The target is a DUF7668 domain-containing protein from Oscillospiraceae.

Target sequence: MHGYQIRTLIEKMYLIQRLIVEQNWDELKKTCKIACEVEEILYEINQYPGKITCCENINDFFDTLVLGDFDGFNIYATIDFWYDNEQSDLSMECYAEFYGRLLKSITLNKVHVF

Starting antibody Fv, with heavy (HC) and light (LC) chains each numbered sequentially: VH: QVQLVQSGGGVVQPGRSLKLSCLASGYSIALSSMNWVKQRPGRGLEWIGRIEGSKGSTHYNQDFKDRFTISRDKSKNTLYLQMNSLRPEDTAVYYCARTNGKALADWGQGTLVTVSS VL: DIQMTQSPSTLSASVGDRVTITCKASENIGYYLSWYQQKPGKAPKLLIYGASNLQTGVPSRFSGSGSGTDFTLTISSLQPDDFATYYCGQIQSYPLTFGQGTKVEVK

Co-folded model of the target and the binder:
């Protein structure tokens, strides 16, 4: 997977995570496809002590990225949520489709402890 | 930096109990899943169970669920394994391990438990 | 329970060799497969997570591949520090399970 695709993917996943943290569900629905219920997302993120936060350091955020197998077009990826600026065991999983440099689509599959 | 420091092992007779400790530093155990893993001498790795970072939900390998209990003390940042009714086949090194969401990323040094008559 | 089967059980190799270890899951585990290295008297060390993602601080001669049921760990040029036992492990479903191990020893 090329570096420019990884950068595009991580930037989009960061935006998706921020919208979940802010509970901006209307903008989230414009930003990605959603394959789970908002109620399920809320249930998972509310199981933790402390305040859910966005990671302010992009390198620390990138360090939680897990990439699945890339077939040249499609990939699964996960990234972790943060509480009180500390990494948690809660992840969001996305499914992305690429046409070359273009991120054609991204789907939020689930919010889950793996 | 994450460190897991284990204690509480030893030699015990069959039928007795032991409580193992795993002290975490460099992160809060309230935010990460913590695991116990067994390794008998000369054998592979066997997952005992975990306690999740959130409300402390536990999941057990069925082989251990009746005799072993996982708990934690968040104020001490310490994970515990209570082992009851110990048997000779429980003789092993016991590891605590932190999940980074995708794998067992950080491991304690291991604690030897010897159960002999 | 998902059974993890490694091949080979023991492998004799020399420094500089390309080493390949395989791991097969009894059920589809997607990409939720990890590789661990263990030396005598030491705890396991994570090498690869999510089938192909290199853990921070692990040398680039280690690589992982596969998805679904068939996975491979490759050491492109074996070094003296790489003589050890290697385990695969899955985190897709409970209980978490490990392969039986592959011992890489000096030829």
């Amino acid at each position: 997977m090329h570096g420019y695709q990884i950068r595009t993917l991580i930037e989009k996943m960061y935006l998706i995570q921020r919208l979940i943290v802010e509970q901006n569900w209307d903008e989230l629905k414009k930003t990605c496809k959603i394959a789970c219920e908002v109620e399920e997302i809320l249930y998972e993120i509310n199981q933790y002590p402390g305040k859910i936060t966005c990671c302010e350091n992009i390198n620390d955020f990138f360090d939680t990225l897990v990439l699945g197998d890339f077939d040249g077009f499609n990939i699964y990826a996960t990234i972790d949520f943060w509480y009180d600026n500390e990494q948690s065991d809660l992840s969001m999983e996305c499914y992305a489709e690429f046409y070359g440099r273009l991120l054609k689509s991204i789907t939020l599959n689930k919010v889950h402890v793996f | 930096q994450v460190q897991l420091v284990q204690s509480g092992g030893g030699v015990v007779q069959p039928g007795r109990s032991l409580k193992l400790s795993c002290l975490a530093s460099g992160y809060s155990i309230a935010l990460s899943s913590m695991n116990w893993v067994k390794q008998r001498p000369g054998r592979g790795l066997e997952w005992i169970g975990r306690i999740e970072g959130s409300k402390g939900s536990t999941h057990y390998n069925q082989d251990f669920k009746d005799r072993f209990t996982i708990s934690r003390d968040k104020s001490k940042n310490t994970l515990y394994l209570q082992m009851n009714s110990l048997r000779p086949e429980d003789t092993a090194v016991y590891y605590c391990a932190r999940t980074n969401g995708k794998a067992l990323a950080d491991w304690g040094q291991g604690t030897l438990v010897t159960v002999s008559s | 329970d998902i059974q993890m089967t490694q091949s080979p059980s023991t492998l004799s190799a020399s420094v500089g060799d390309r080493v390949t270890i395989t791991c097969k899951a009894s059920e589809n585990i997607g990409y939720y497969l990890s590789w661990y290295q263990q030396k005598p008297g030491k705890a396991p060390k994570l090498l690869i997570y999510g089938a192909s993602n290199l853990q921070t601080g692990v040398p680039s001669r280690f690589s992982g591949s596969g998805s679904g049921t068939d996975f491979t760990l490759t050491i492109s040029s074996l070094q003296p520090d790489d003589f050890a036992t290697y385990y695969c492990g899955q985190i897709q479903s409970y209980p978490l399970t490990f392969g039986q191990g592959t011992k890489v020893e000096v030829k």

Every structure and binding outcome described here is computed rather than measured.

What does HC Lys55Ile do to the starting design?

Prediction: The modelled interaction gets weaker. The CDR-H2 lysine rests against the target's Gln47, and with isoleucine the antibody has no reliable placement. A long, flexible side chain probably suits this polar neighbor better. The starting design remains the baseline.

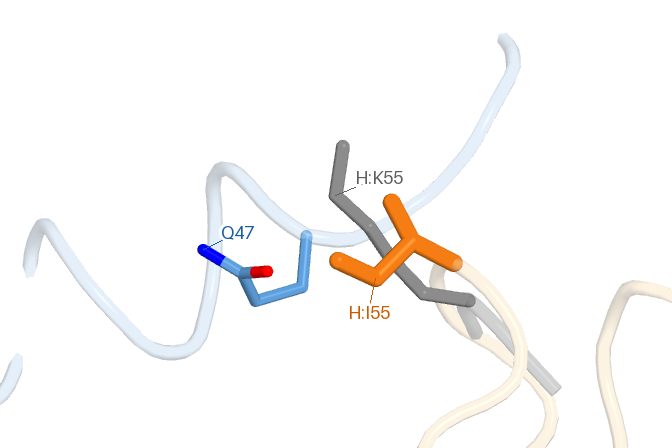
HC Lys55Ile beside target Gln47, with the old side chain gray, the new one orange and the target's residues blue. Each close-up shows one of several predicted models, with close polar atoms joined by dashes; the text follows the consensus of the predictions, so the two can differ.

How does HC Thr99Ile + LC Gln92Gly compare?

Prediction: It comes out ahead and becomes the baseline. HC Thr99 only grazes the target's Phe114, and neither new residue holds a lasting contact. Nearby in CDR-H3, HC Asn100 gains a hydrogen bond to target Gln87, and HC Lys102 settles against Phe114. The benefit may be indirect, through loop shape, and cannot be assigned to either change.

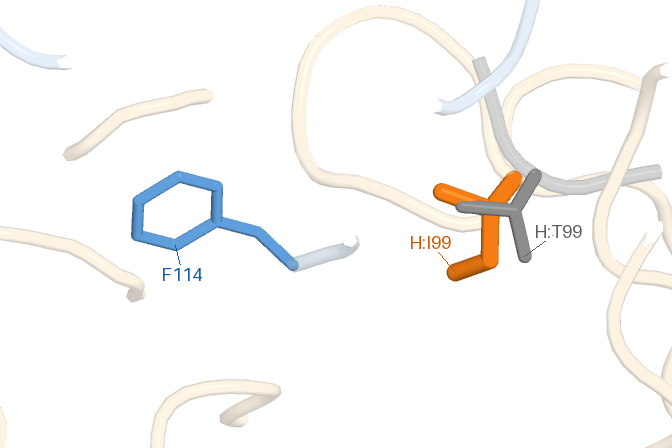
HC Thr99Ile with target Phe114.

What happens with HC Ser32Glu + HC Ser54Asp?

Prediction: The pair is predicted to destabilize the complex severely, leaving its arrangement uncertain, and is dropped. In the baseline, HC Ser32 brushes the target's Asp89 and HC Ser54 lies against Tyr48. Added negative charge near Asp89 could be repulsive.

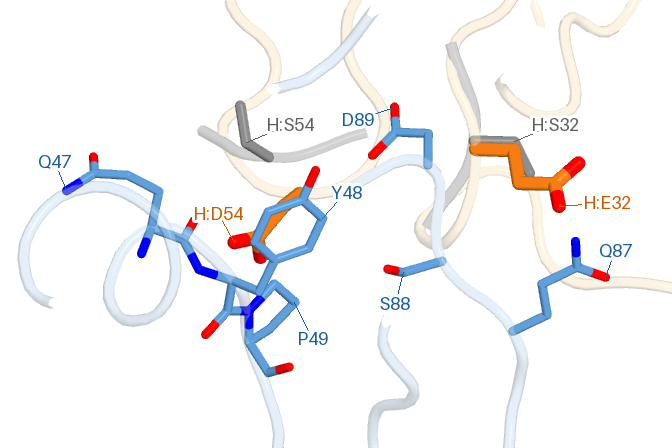
HC Ser32Glu + HC Ser54Asp overlaid on the baseline pose, near target Tyr48 and Asp89.

What about LC Asn53Gln + LC Tyr94Arg?

Prediction: Modelled binding is about the same, so the baseline stays. LC Asn53 hydrogen-bonds to the target's Leu67 backbone, whereas the longer glutamine leans on Val66. LC position 94 makes no steady contact either way, while HC Arg50 gains a bond to the target's Phe114 backbone. Gains and losses may cancel.

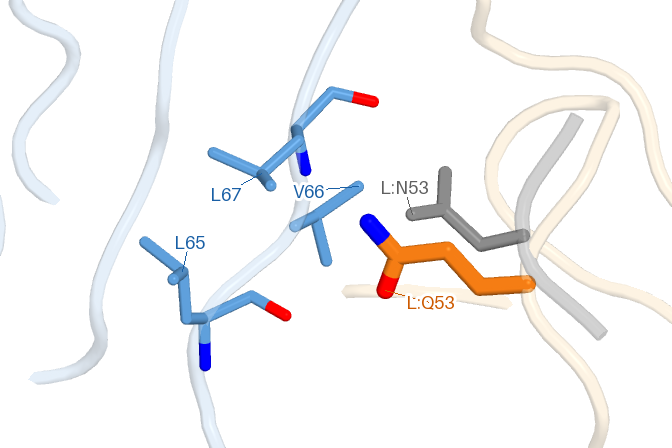
LC Asn53Gln beside target Val66 and Leu67.

How does HC Leu31Met + HC Ser33Arg fare?

Prediction: It falls far behind, with no dependable binding mode, and is discarded. In CDR-H1, HC Leu31 nestles among the target's Tyr48, Tyr83, Glu86 and Ser88, and both original residues hydrogen-bond to Asp89. Arginine complements that aspartate in charge but may be too large for serine's place.

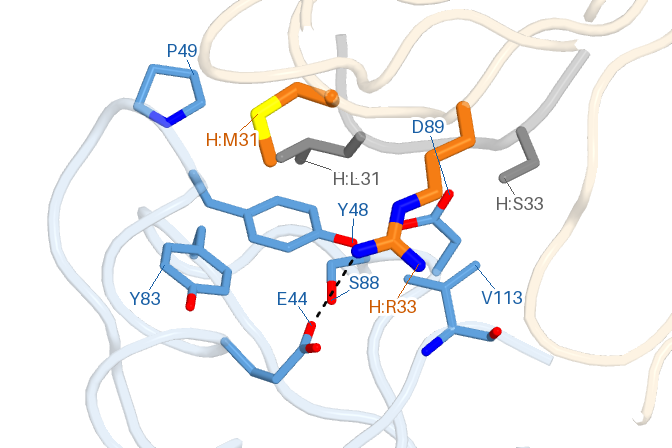
HC Leu31Met + HC Ser33Arg near target Tyr48, Tyr83, Ser88 and Asp89.

What is the effect of HC Ser28Arg + HC Ser33Gly?

Prediction: The modelled interaction is essentially unchanged, and neither change is kept. Where HC Ser28 skims the target's Glu86, arginine forms salt bridges with Asp84 and Glu86. However, HC Gly33 retains only the backbone bond to target Asp89, and the bonds from HC Gly53 to Asp89 and HC Asn100 to Gln87 disappear. These losses may offset the new charge pairing.

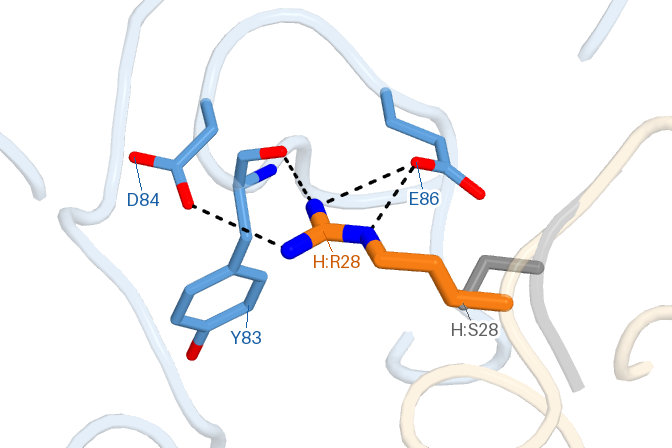
HC Ser28Arg with target Tyr83, Asp84 and Glu86.

What follows from LC Tyr31Arg + LC Ser52Arg?

Prediction: Binding is predicted to weaken, and the baseline stands. LC Tyr31 covers the target's Val66, Leu67, Gly68 and Tyr76, while LC Ser52 hardly reaches Asp69. The new design has no clear pose. Any attraction to Asp69 may be too little to repay the loss of an aromatic ring on that largely nonpolar patch.

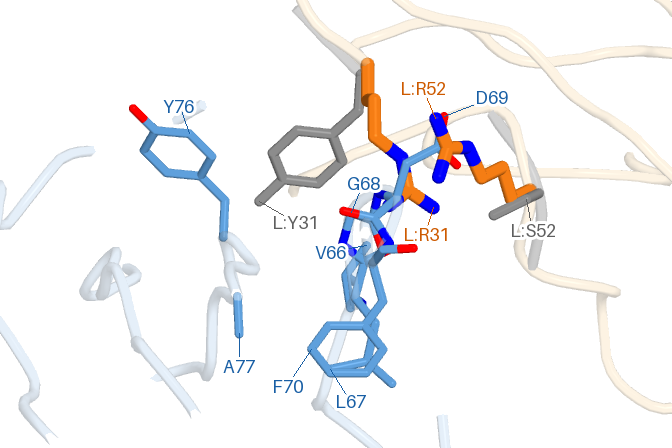
LC Tyr31Arg + LC Ser52Arg overlaid on the baseline pose, near target Val66, Leu67, Asp69 and Tyr76.

How does LC Tyr32Val + LC Asn53Ile turn out?

Prediction: The modelled interaction gets much weaker, and the pair is set aside. LC Tyr32 hydrogen-bonds to the target's Glu93 and touches Phe114, and LC Asn53 bonds to the Leu67 backbone. Neither new side chain can make such bonds, though the pose is too uncertain to show which loss matters.

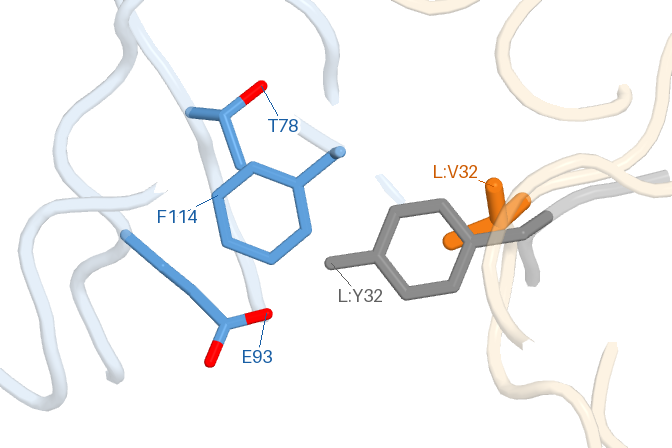
LC Tyr32Val near target Thr78, Glu93 and Phe114.

What does LC Tyr32Ile do alone?

Prediction: It is predicted to strengthen binding greatly and joins the baseline. Isoleucine gives up the bond to the target's Glu93 and only grazes Phe114. Meanwhile, LC Tyr31 picks up a bond to Glu93, and HC Arg50 bonds to the Phe114 backbone. Removing the ring may let these neighbors settle better. It also casts suspicion on LC Asn53Ile in the previous design, although valine and isoleucine need not behave alike.

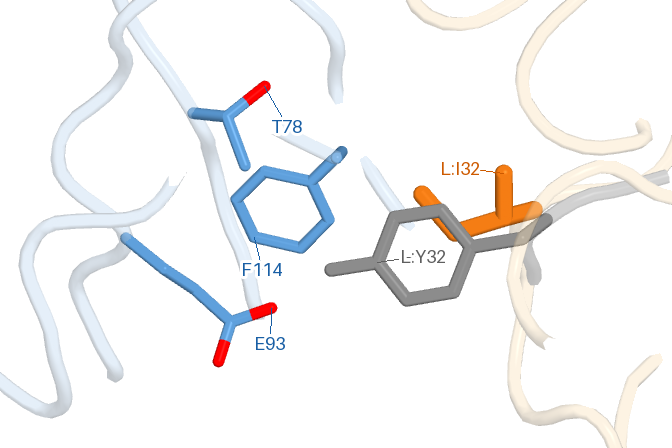
LC Tyr32Ile near target Thr78, Glu93 and Phe114.

Where does HC Glu52Lys + LC Ile91Ser land?

Prediction: It lands far behind, without a trustworthy pose, and is not adopted. HC Glu52 sits against the target's Val113, and LC Ile91 lightly touches Phe114. Reversing a charge and shrinking a hydrophobic side chain could each disturb the fit around the target's C-terminus.

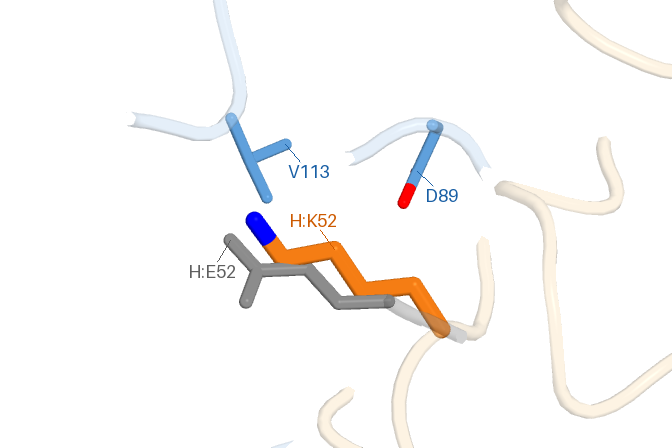
HC Glu52Lys near target Asp89 and Val113.

And HC Glu52Tyr?

Prediction: It is predicted to weaken binding, so glutamate stays. Tyrosine keeps the contact with the target's Val113 and adds Tyr48, but HC Leu31 loses Tyr48, Tyr83 and Glu86. The ring appears to gain its contact at the expense of CDR-H1.

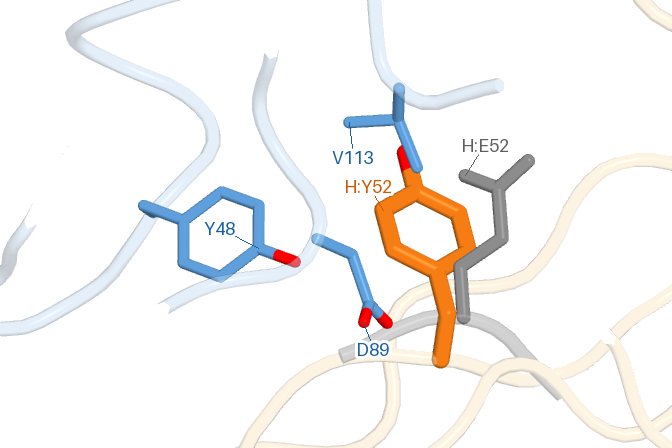
HC Glu52Tyr with target Tyr48, Asp89 and Val113.

What comes of HC Ser33Arg + HC Ser54Asp?

Prediction: The complex is predicted to be far less stable, and the baseline holds. The serines meet the target's Asp89 and its Gln47 and Tyr48, respectively, and no convincing placement survives their replacement. Both changes appear in earlier unfavorable pairs, consistent with crowding or misplaced charge, but neither is tested alone.

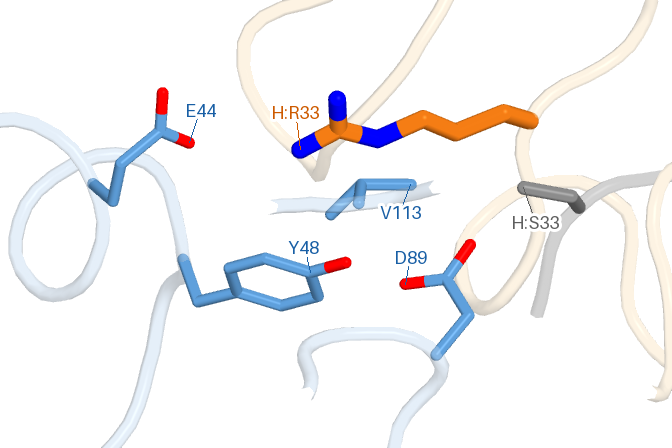
HC Ser33Arg near target Glu44, Tyr48, Asp89 and Val113.

How does HC Arg98Glu + LC Asn53Gly perform?

Prediction: Modelled binding weakens sharply, the pose becomes uncertain, and both changes are dropped. HC Arg98, at the base of CDR-H3, has only a faint contact with the target's Gln87, so reversing its charge may act through loop structure. Glycine also removes the LC side chain that bonds to target Leu67.

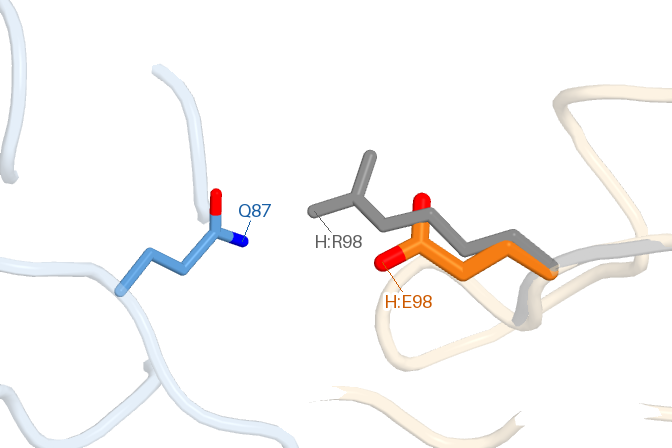
HC Arg98Glu overlaid on the baseline pose, near target Gln87.

What happens with HC Gly53Trp?

Prediction: It comes out far behind, and glycine is retained. The glycine's backbone hydrogen-bonds to the target's Asp89, and with tryptophan no well-defined complex emerges. Such a close approach probably leaves no room for a large ring.

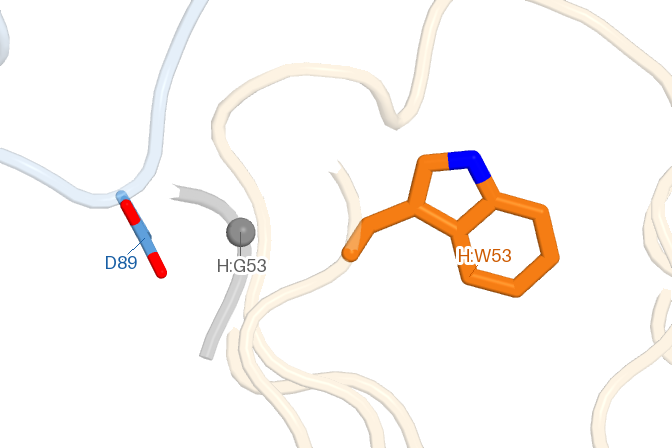
HC Gly53Trp overlaid on the baseline pose, near target Asp89.

What about HC Gly101Leu + LC Tyr94Arg?

Prediction: The modelled interaction gets much stronger, making this the baseline. HC Gly101 scarcely meets the target's Val66, whereas leucine reaches from CDR-H3 to pack against Thr64. LC Arg94 just brushes target Val113, where tyrosine had no stable contact. Leucine filling unused space is a plausible explanation, but neither change is isolated.

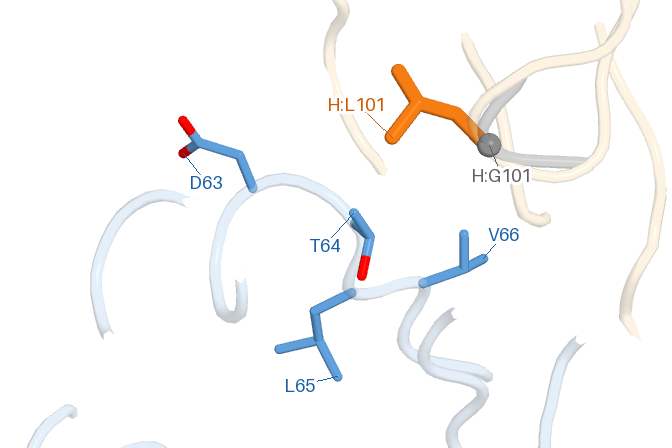
HC Gly101Leu beside target Asp63, Thr64, Leu65 and Val66.

What does HC Ser54Pro do?

Prediction: It is predicted to destabilize the complex and is not kept. Contact shifts from the target's Gln47 and Tyr48 to Tyr48 and Pro49, while HC Leu31 loses Tyr83 and HC Ser33 no longer packs against Asp89. Proline's rigidity may push the neighboring loop out of position.

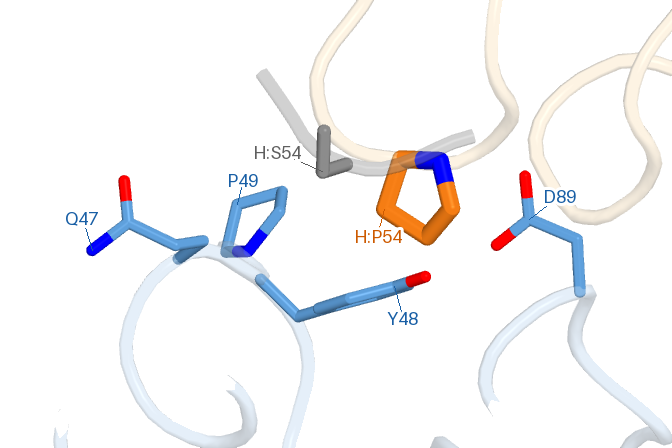
HC Ser54Pro near target Gln47, Tyr48, Pro49 and Asp89.

Which design is best overall?

Prediction: The one carrying HC Thr99Ile + HC Gly101Leu + LC Tyr32Ile + LC Gln92Gly + LC Tyr94Arg comes out far ahead of the start, with a confidently modelled interface.

Its sequence: VH: QVQLVQSGGGVVQPGRSLKLSCLASGYSIALSSMNWVKQRPGRGLEWIGRIEGSKGSTHYNQDFKDRFTISRDKSKNTLYLQMNSLRPEDTAVYYCARINLKALADWGQGTLVTVSS VL: DIQMTQSPSTLSASVGDRVTITCKASENIGYILSWYQQKPGKAPKLLIYGASNLQTGVPSRFSGSGSGTDFTLTISSLQPDDFATYYCGQIGSRPLTFGQGTKVEVK

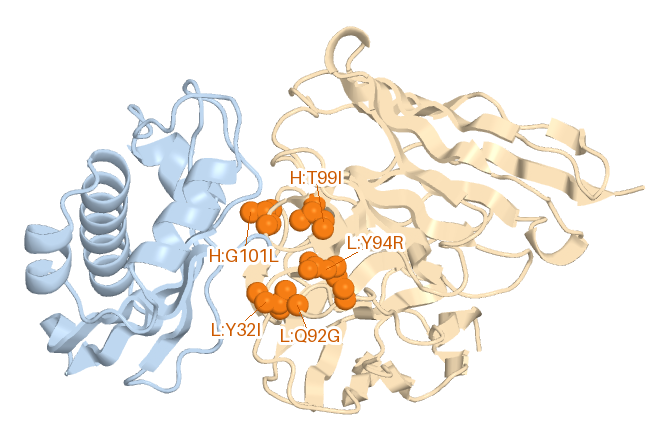
The final complex, with the target pale blue, the antibody pale orange and side chains that differ from the start as orange spheres.

What does this target want from a binder?

The predictions favor small residues around the target's Asp89, where HC Ser33 and Gly53 supply hydrogen bonds, with hydrophobic HC Leu31 packed among Tyr48, Tyr83, Glu86 and Ser88. HC Ser54 and Lys55 suit the target's Gln47. In CDR-H3, the favored design places leucine against target Thr64, asparagine against Gln87, and a lysine that pairs with Asp80 while touching Val66 and Phe114.

On the light chain, the predictions favor aromatic LC Tyr31 over the target's Val66 and Tyr76, isoleucine rather than tyrosine at LC 32, and an amide at LC 53 near target Val66 and Leu67. They argue against large rings at HC 52 or 53, proline at HC 54, and charge added simply because the target is acidic. New contacts seem to help most when they leave the CDR-H1 contacts around Asp89 intact.